User: The target is a short-chain dehydrogenase/reductase from the Terrabacteria group, possibly just one domain.

Target sequence: MTKTILITGTSSGLGKGTARLFAHEGWNVVATMRRPEEERDLVQLPNVLVTRLDVQDRVSIVSAIEAAIARFERIDAVFKVVRRQ

Starting antibody Fv, heavy (HC) and light (LC) chains, each numbered sequentially: VH: QVQLLESGGKLVKPGGSLRLSCAASGFTFSNKRFIWIRQAPGKGLEWISYISGNGGRTIYADSLMGRFTISRDNAKNSLYLQMNSLRTEDTAVYYCARISVGVDIDFNIYDYLSHWGQGTLVTVSS VL: DIVMTQSPLSLPVTPGEPASISCRSSQSLVNDNGFNLLEWYLQKPGQSPQLLIYLASDRASGVPDRFSGSGSGTDFTLKISRVEAEDAGVYYCMQNLEYPWTFGGGTKVEIK

The predicted pose of the binder on its target:
């Protein structure tokens, strides 16, 4: 069964690059971000789910994981991108 | 307010059929996973079936021997259990339950049964 | 299906005394990442079951530290260091390594 990775902060930078890399390597990717409706590139990739996750909002974290399971039935890895402020 | 309400339990004769319903409210139903669990009088909990959010995956305990079918109608926020070829050992209170996701501070992800209905009694007797 | 065997079936306990409940699975509950997918639930009279322990040994949020889970592979234990009146009810172990998830037979803890 194809493995699934959930990645935070995928709207740009390291997170977006990581999402592309895993999708290219044949993983299912849950690419999460604060404003998924603005994402135009990752939505074009096969087996990529773009969904909302705000690390300050526990409900959004749970909702993103539930969306991932509904789409791909499993989560094998979580990649948490830490942003400097 | 999250609520699950089972209905349809009644007295049926062995060999009969019965459909149970579980009405859900207070949450987004369509992406949640559900199970049916039963409890025979004076006995413990028995997990009997599972359905995925879109209904595409269903799983049954081996003890059911193919006699039960779980289904869902996401437009009606409802979960169903079709029970056929009923036997006296199927006598139980039947619960529907919602599977939820927990995430701890170390980012460990786990599934758990967060909400249960009140149950509906099925009695199979001559 | 994975069979879960729980003992004892009934456990009368004097308040303030320890309690111990055993759960055994018909196969290892260790997943590919090395975690034991075993949970403990308490069903108080007239209530839905509530999660106490996940991943065999981790306490759920709000669960007092007098509850502890231990064990690995096929043998698991729930301990209550000092039983309180509010701990009365039926305790269940459940495996969530594979579907269908299955429960132990339950242990009724009664306060004497």
């Amino acid at each position: 069964m194809t493995k699934t990775i959930l990645i935070t902060g995928t709207s740009s930078g390291l997170g977006k690059g990581t999402a592309r890399l895993f999708a290219h390597e044949g993983w299912n990717v849950v690419a999460t971000m604060r404003r998924p409706e603005e994402e135009r590139d990752l939505v074009q990739l096969p087996n990529v789910l773009v969904t909302r996750l705000d690390v300050q909002d526990r409900v959004s974290i749970v909702s993103a994981i539930e969306a991932a399971i509904a789409r791909f039935e499993r989560i094998d890895a979580v990649f948490k991108v830490v942003r400097r402020q | 307010q999250v609520q699950l309400l089972e209905s349809g339990g009644k007295l049926v004769k062995p060999g009969g059929s019965l459909r149970l319903s579980c009405a859900a409210s207070g949450f987004t139903f369509s992406n949640k996973r559900f199970i049916w669990i039963r409890q025979a009088p004076g006995k413990g909990l028995e997990w009997i079936s599972y359905i995925s959010g879109n209904g595409g995956r269903t799983i049954y305990a081996d003890s059911l021997m193919g006699r039960f079918t779980i289904s869902r109608d996401n437009a009606k926020n409802s979960l169903y259990l079709q029970m056929n070829s009923l036997r006296t050992e199927d006598t139980a209170v039947y619960y529907c339950a919602r599977i939820s996701v927990g995430v701890d501070i170390d980012f460990n992800i786990y599934d758990y049964l967060s909400h249960w209905g009140q149950g509906t009694l099925v009695t199979v007797s001559s | 299906d994975i069979v879960m065997t729980q003992s004892p079936l009934s456990l009368p306990v004097t308040p303030g005394e320890p309690a111990s409940i055993s759960c055994r699975s018909s196969q290892s509950l260790v997943n590919d990442n090395g975690f034991n997918l075993l949970e403990w639930y308490l069903q108080k009279p007239g209530q839905s079951p509530q999660l106490l322990i996940y991943l065999a040994s981790d306490r759920a949020s709000g669960v007092p530290d007098r509850f502890s889970g231990s064990g690995s592979g096929t043998d698991f234990t729930l301990k209550i260091s000092r039983v309180e009146a509010e701990d009365a009810g039926v305790y269940y172990c459940m495996q969530n390594l594979e579907y269908p998830w299955t429960f132990g037979g339950g242990t009724k803890v009664e306060i004497k």

Reply: All structures and binding effects here are computational predictions, not experimental measurements.

User: HC Ile99 has no steady contact, and HC Asp111 grazes target Ile69. Is HC I99V with D111T harmful or helpful?

Reply: Harmful, by prediction. Val99 brushes target Glu66, Thr111 makes no contact, and HC Phe107 loses target Val78. These residues may support the CDR-H3 loop's shape.

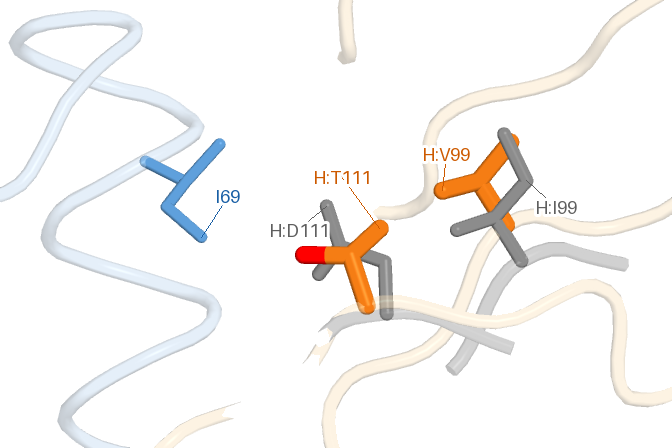
HC I99V and D111T near target Ile69, with old side chains gray, new ones orange and target residues blue. Here and below, any dashes link polar atoms that lie close in one sampled model; the discussion ignores those that don't recur across predictions.

User: Neither HC Gly53 nor Ile105 steadily touches the target. Would the HC G53A, I105D mutant bind better or worse than the parent sequence?

Reply: Better, in the model, so it becomes the parent sequence. Ala53 packs against target Ala70, and Asp105 forms a salt bridge with target Arg58. Either the added methyl or the charge pairing could be responsible.

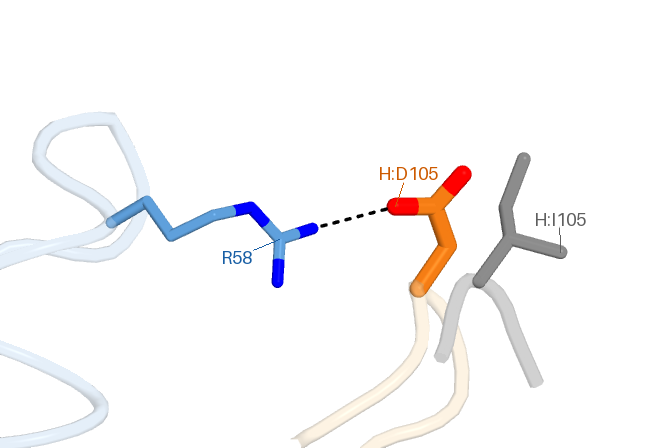
HC I105D with target Arg58.

User: HC Lys32 pairs with target Glu66, HC Arg33 rests on target Ile69, and HC Ile109 on target Ile65 and Ile75. Which way does affinity move with HC K32H, R33V and I109V?

Reply: Sharply downward, as computed. His32 trades the salt bridge for a hydrogen bond, and both valines lose contact, probably for lack of reach.

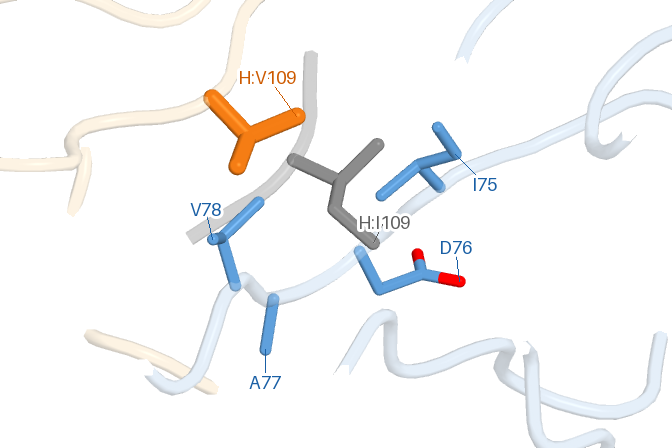
HC I109V near target Ile75, Asp76, Ala77 and Val78, with the old binder laid onto the new pose.

User: HC Asn31 grazes target Glu66 and Ala70, HC Phe107 lies against target Thr8, Leu53, Ile61, Val78 and Lys80, and LC Asn33 makes no contact. Is HC N31Y and F107W with LC N33K a gain, a loss or neutral?

Reply: Predicted neutral, so the parent sequence stays. Tyr31 still only grazes, Trp107 adds target Val55, and LC Lys33 hydrogen-bonds to the target's Asp76 backbone. The extra contacts bring no evident benefit here.

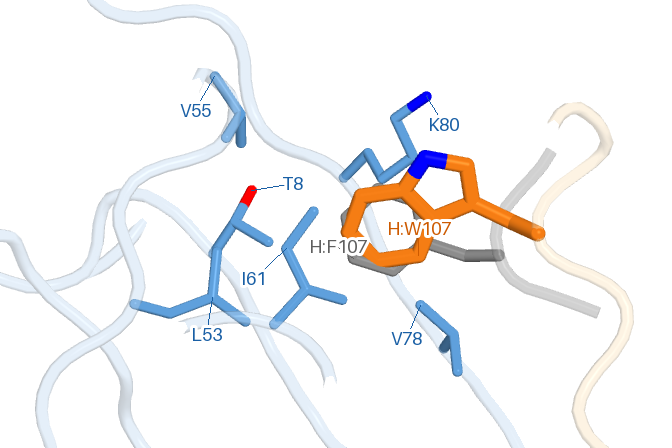
HC F107W among target Thr8, Leu53, Val55, Ile61, Val78 and Lys80.

User: HC Arg33 rests on target Ile69, and HC Tyr50 brushes target Glu73. Does HC R33H with Y50W make a weaker or stronger partner?

Reply: Much weaker, the prediction suggests. His33 hardly reaches Ile69 and Trp50 loses Glu73. HC Asn54 gains hydrogen bonds to target Ala70 and Glu73, but these apparently cannot compensate.

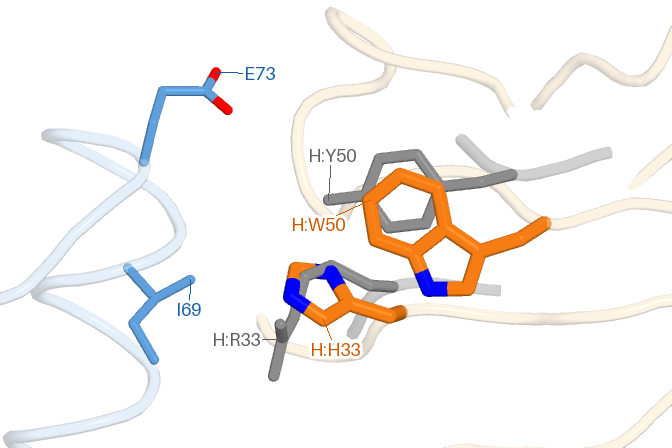
HC R33H and Y50W with target Ile69 and Glu73.

User: HC Phe107 occupies its largely hydrophobic patch, and HC Ile109 touches target Ile65 and Ile75. What does HC F107W with I109N do to the interaction?

Reply: It tightens the modelled interaction, and both mutations carry forward. Trp107 adds target Val55 and Ile65, Asn109 lies against target Ile65 and Ile69, and HC Arg57 gains a salt bridge to target Glu73. Since F107W appeared in a neutral mutant, Asn109 or the combination may matter.

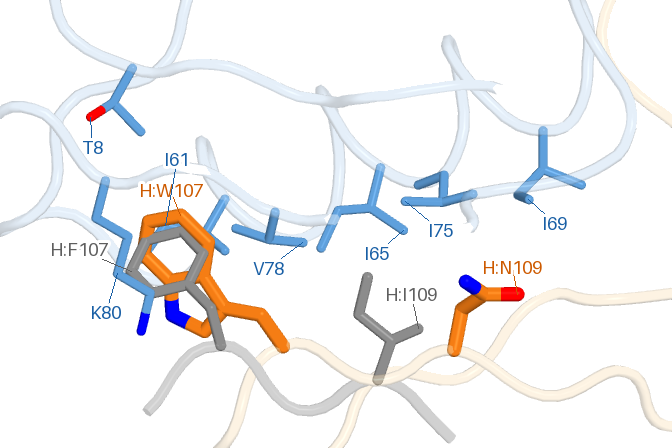
HC F107W and I109N with target Thr8, Ile61, Ile65, Ile69, Ile75, Val78 and Lys80.

User: HC Lys32 and Arg57 form salt bridges with target Glu66 and Glu73, respectively. Is HC K32Y with R57K harmful or helpful?

Reply: Predicted to be harmful. Tyr32 packs and hydrogen-bonds with Glu66 but has no charge, while Lys57 keeps its bridge without arginine's packing. Either loss could explain it.

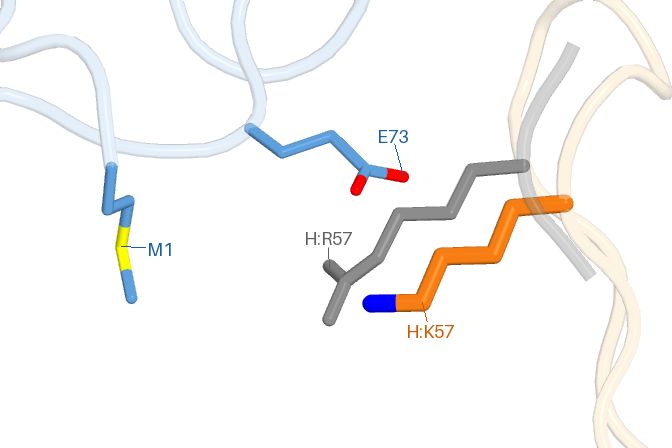
HC R57K with target Met1 and Glu73.

User: HC Gly56 and LC Asn33 have no steady contacts. Would HC G56K with LC N33K bind better or worse?

Reply: About the same, by prediction, so neither is kept. HC Lys56 finds no partner and LC Lys33 only skims target Asp76. Positive charge without close pairing seems to add little.

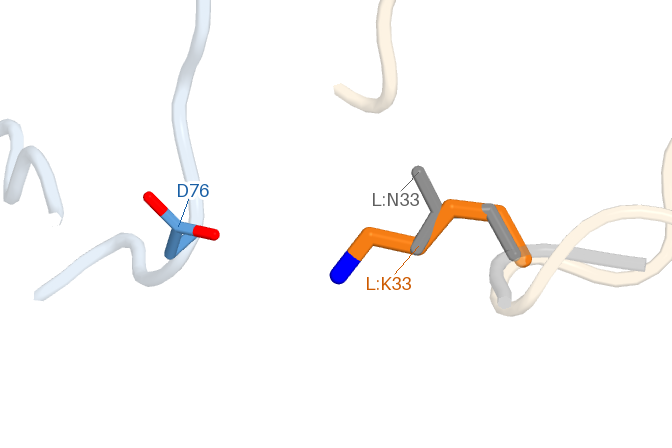
LC N33K with target Asp76.

User: HC Tyr50 now hydrogen-bonds to target Glu73, and HC Ala53 sits against target Ala70. Where does affinity go with HC Y50F and A53T?

Reply: Downward, in the model. Phe50 lacks the hydroxyl and loses Glu73. Thr53 adds a hydrogen bond to Ala70's backbone, but the lost bond or threonine's bulk may outweigh it.

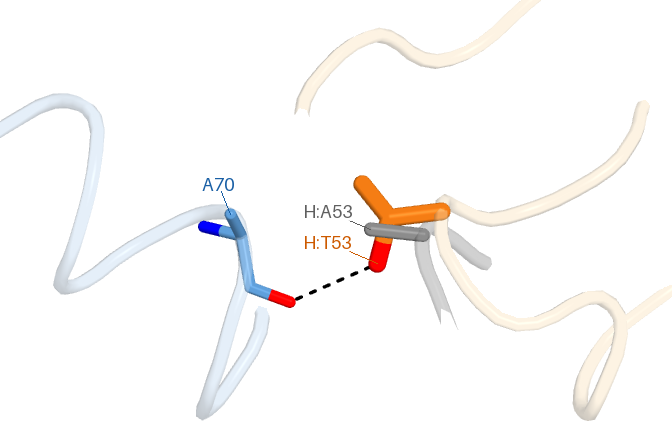
HC A53T with target Ala70.

User: HC Ala53 touches target Ala70, while HC Val103 contacts target Val62 and Ile65 and hydrogen-bonds through the backbone with target Arg58. Is HC A53L with V103Y a gain, a loss or neutral?

Reply: A large predicted loss. No reliable pose emerges, so contacts cannot explain it. Crowding by the larger side chains is one possibility.

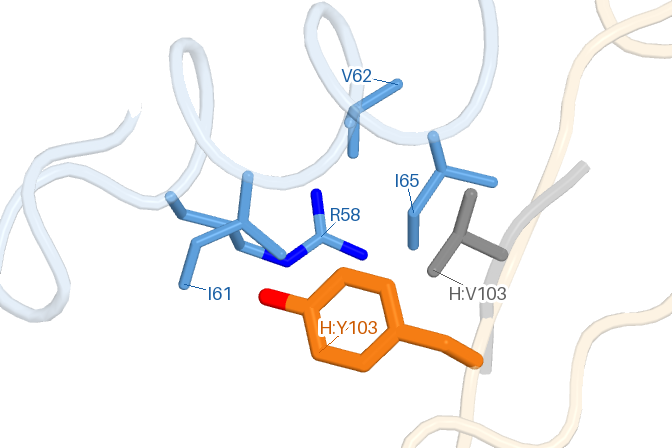
HC V103Y with target Arg58, Ile61, Val62 and Ile65.

User: HC Arg57 pairs with target Glu73, and HC Val103 touches target Arg58, Val62 and Ile65. Does HC R57Y with V103Y make a weaker or stronger partner?

Reply: Far weaker, it appears from the model. Tyr103 hydrogen-bonds to Arg58 and adds target Ile61, but Tyr57 scarcely meets Glu73. The missing salt bridge is a plausible cause, though Tyr103 may contribute.

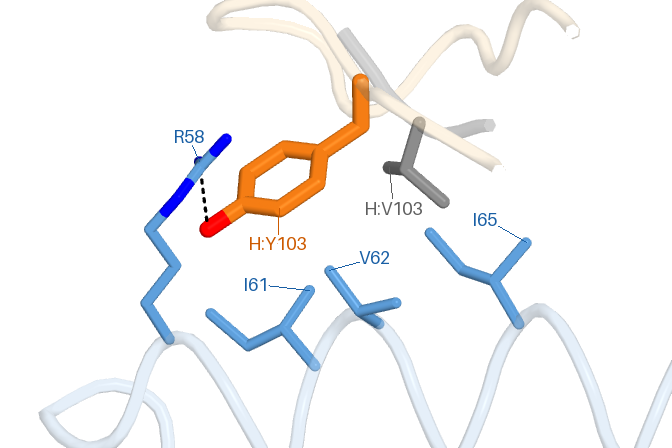
HC V103Y with target Arg58, Ile61, Val62 and Ile65.

User: HC Arg57 and Val103 hold those same contacts, and HC Trp107 covers its broad patch. What do HC R57H, V103L and W107F do?

Reply: They greatly loosen the predicted interaction. Leu103 adds target Ile61, but His57 touches target Glu73 without a salt bridge, and Phe107 keeps only target Ile61, Val78 and Lys80. Lost charge pairing and thinner packing probably both count.

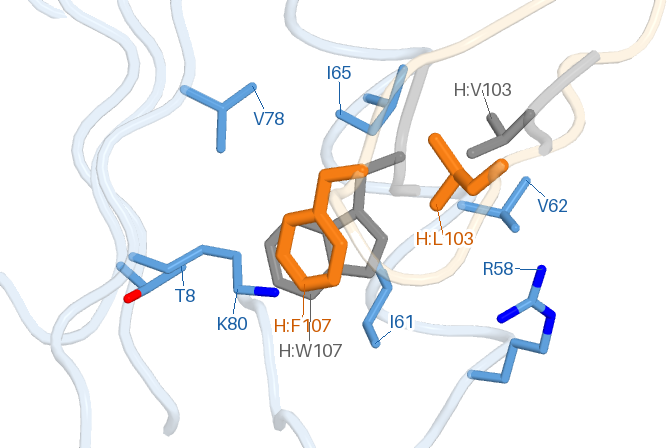
HC W107F and V103L with target Thr8, Arg58, Ile61, Val62, Ile65, Val78 and Lys80.

User: HC Lys32 pairs with target Glu66, and HC Arg33 now only grazes target Ile69. Is HC K32I with R33V harmful or helpful?

Reply: Very harmful, as computed. Ile32 touches Glu66 but cannot balance its charge, and Val33 makes no contact. Removing two positive charges beside this acidic residue is the likely problem.

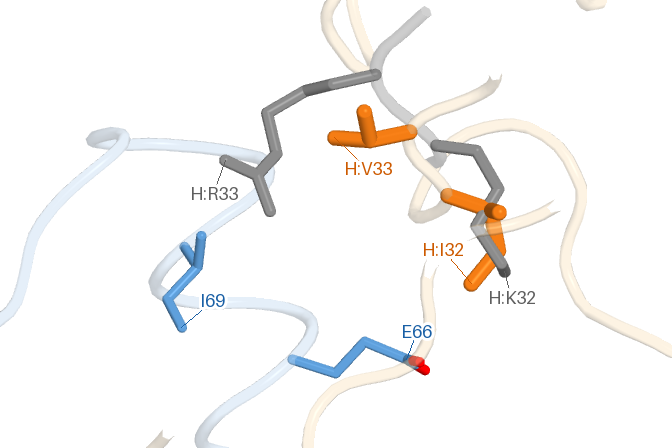
HC K32I and R33V with target Glu66 and Ile69.

User: HC Arg33 grazes target Ile69, while HC Tyr50 and Arg57 both hold target Glu73. Would HC R33L, Y50F and R57S bind better or worse?

Reply: Far worse, by prediction. Leu33 and Phe50 make no contact, and Ser57 hardly reaches Glu73. Stripping that carboxylate of both partners probably costs much.

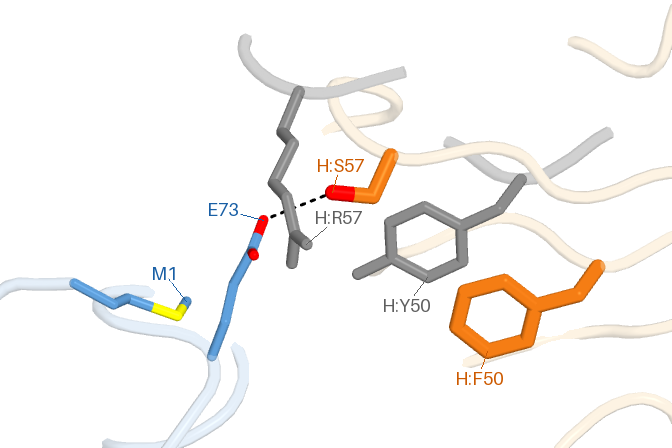
HC R57S and Y50F with target Met1 and Glu73.

User: HC Trp107 covers its patch, and HC Asn109 touches target Ile65 and Ile69. Which way does affinity move with HC W107V and N109F?

Reply: Steeply downward, in the model. Val107 only skims target Ile61 and Lys80, apparently too small for the site. Phe109 packs against target Ile65 and Ile75, and HC Arg57 loses its salt bridge.

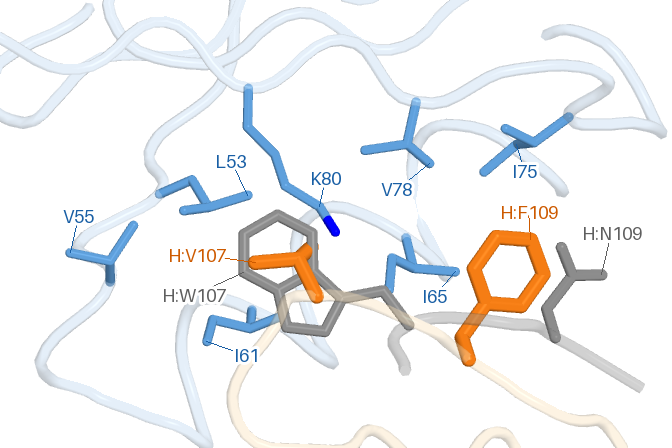
HC W107V and N109F with target Leu53, Val55, Ile61, Ile65, Ile75, Val78 and Lys80.

User: HC Asn108, HC Ser114 and LC Asn33 all lack steady contacts. Is HC N108R and S114A with LC N33K a gain, a loss or neutral?

Reply: A predicted gain, giving a new parent sequence. LC Lys33 hydrogen-bonds to the target's Ile75 backbone and HC Arg33 regains target Ile69, though LC Asp32 now lies near the like-charged target Asp76. Arg108 and Ala114 make no contact. LC N33K appeared in two neutral mutants, so the HC mutations may help indirectly; the contacts leave this unsettled.

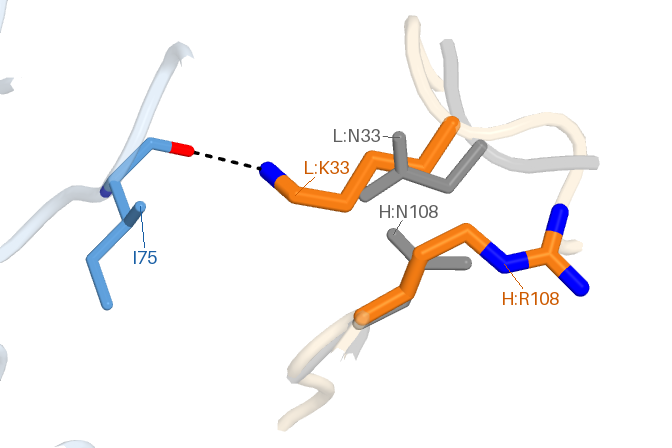
LC N33K and HC N108R with target Ile75.

User: HC Ala53 touches target Ala70, HC Asp104 grazes target Arg58, and HC Asn109 rests on target Ile69. Do HC A53T, D104W and N109F make a weaker or stronger partner?

Reply: Much weaker, the model suggests. Thr53 hydrogen-bonds to Ala70's backbone, Trp104 only grazes Arg58, and Phe109 contacts target Ile65 and Ile75. HC Tyr50 and Arg57 both lose their bonds to target Glu73. Both Phe109 mutants lose that salt bridge, hinting that the ring shifts the fit.

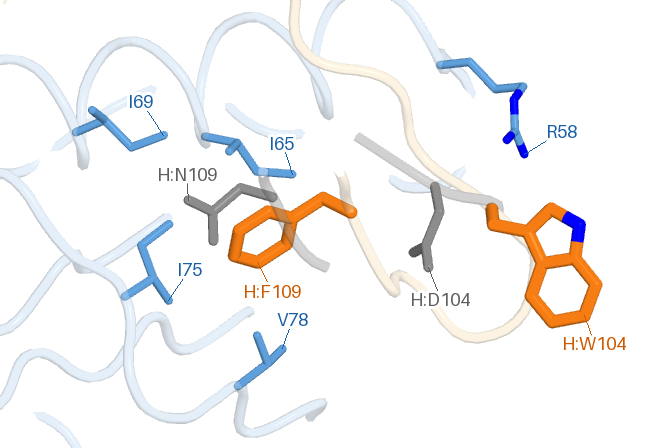
HC N109F and D104W with target Arg58, Ile65, Ile69, Ile75 and Val78.

User: Which design is best overall, and what does this target want?

Reply: The best carries HC G53A, I105D, F107W, N108R, I109N and S114A with LC N33K. It is predicted to bind far better than the start, with a confidently modelled interface.

Final sequence: VH: QVQLLESGGKLVKPGGSLRLSCAASGFTFSNKRFIWIRQAPGKGLEWISYISANGGRTIYADSLMGRFTISRDNAKNSLYLQMNSLRTEDTAVYYCARISVGVDDDWRNYDYLAHWGQGTLVTVSS VL: DIVMTQSPLSLPVTPGEPASISCRSSQSLVNDKGFNLLEWYLQKPGQSPQLLIYLASDRASGVPDRFSGSGSGTDFTLKISRVEAEDAGVYYCMQNLEYPWTFGGGTKVEIK

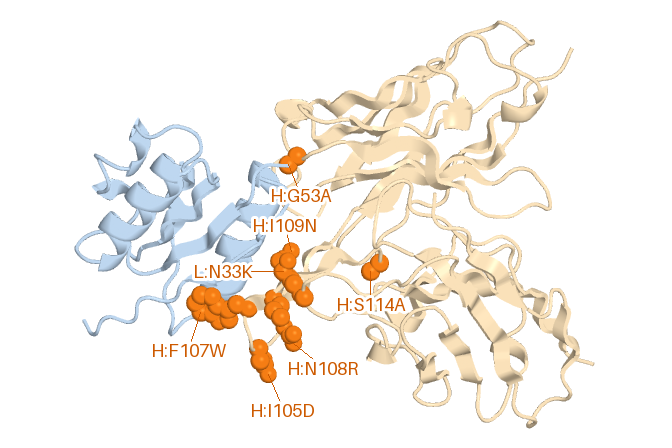
The final complex, with the target pale blue, the binder pale orange and side chains differing from the start as orange spheres.

The predictions favor a hydrophobic core flanked by charge pairs. HC 107 suits a large aromatic, with tryptophan covering target Thr8, Leu53, Val55, Ile61, Val78 and Lys80. Compact HC Val103 fits target Val62 and Ile65, while HC Arg33, Val101 and Asn109 surround target Ile69. Small HC Ala53 suits target Ala70.

At the edges, they favor HC Lys32 for target Glu66, and HC Arg57 plus the HC Tyr50 hydroxyl for target Glu73. LC Lys33 offers a backbone hydrogen bond of uncertain value.

They disfavor removing those positive charges or that hydroxyl, shrinking HC 107, enlarging HC 53 or 103, and placing phenylalanine at HC 109. Because every mutant combines mutations, each single-position preference remains an inference.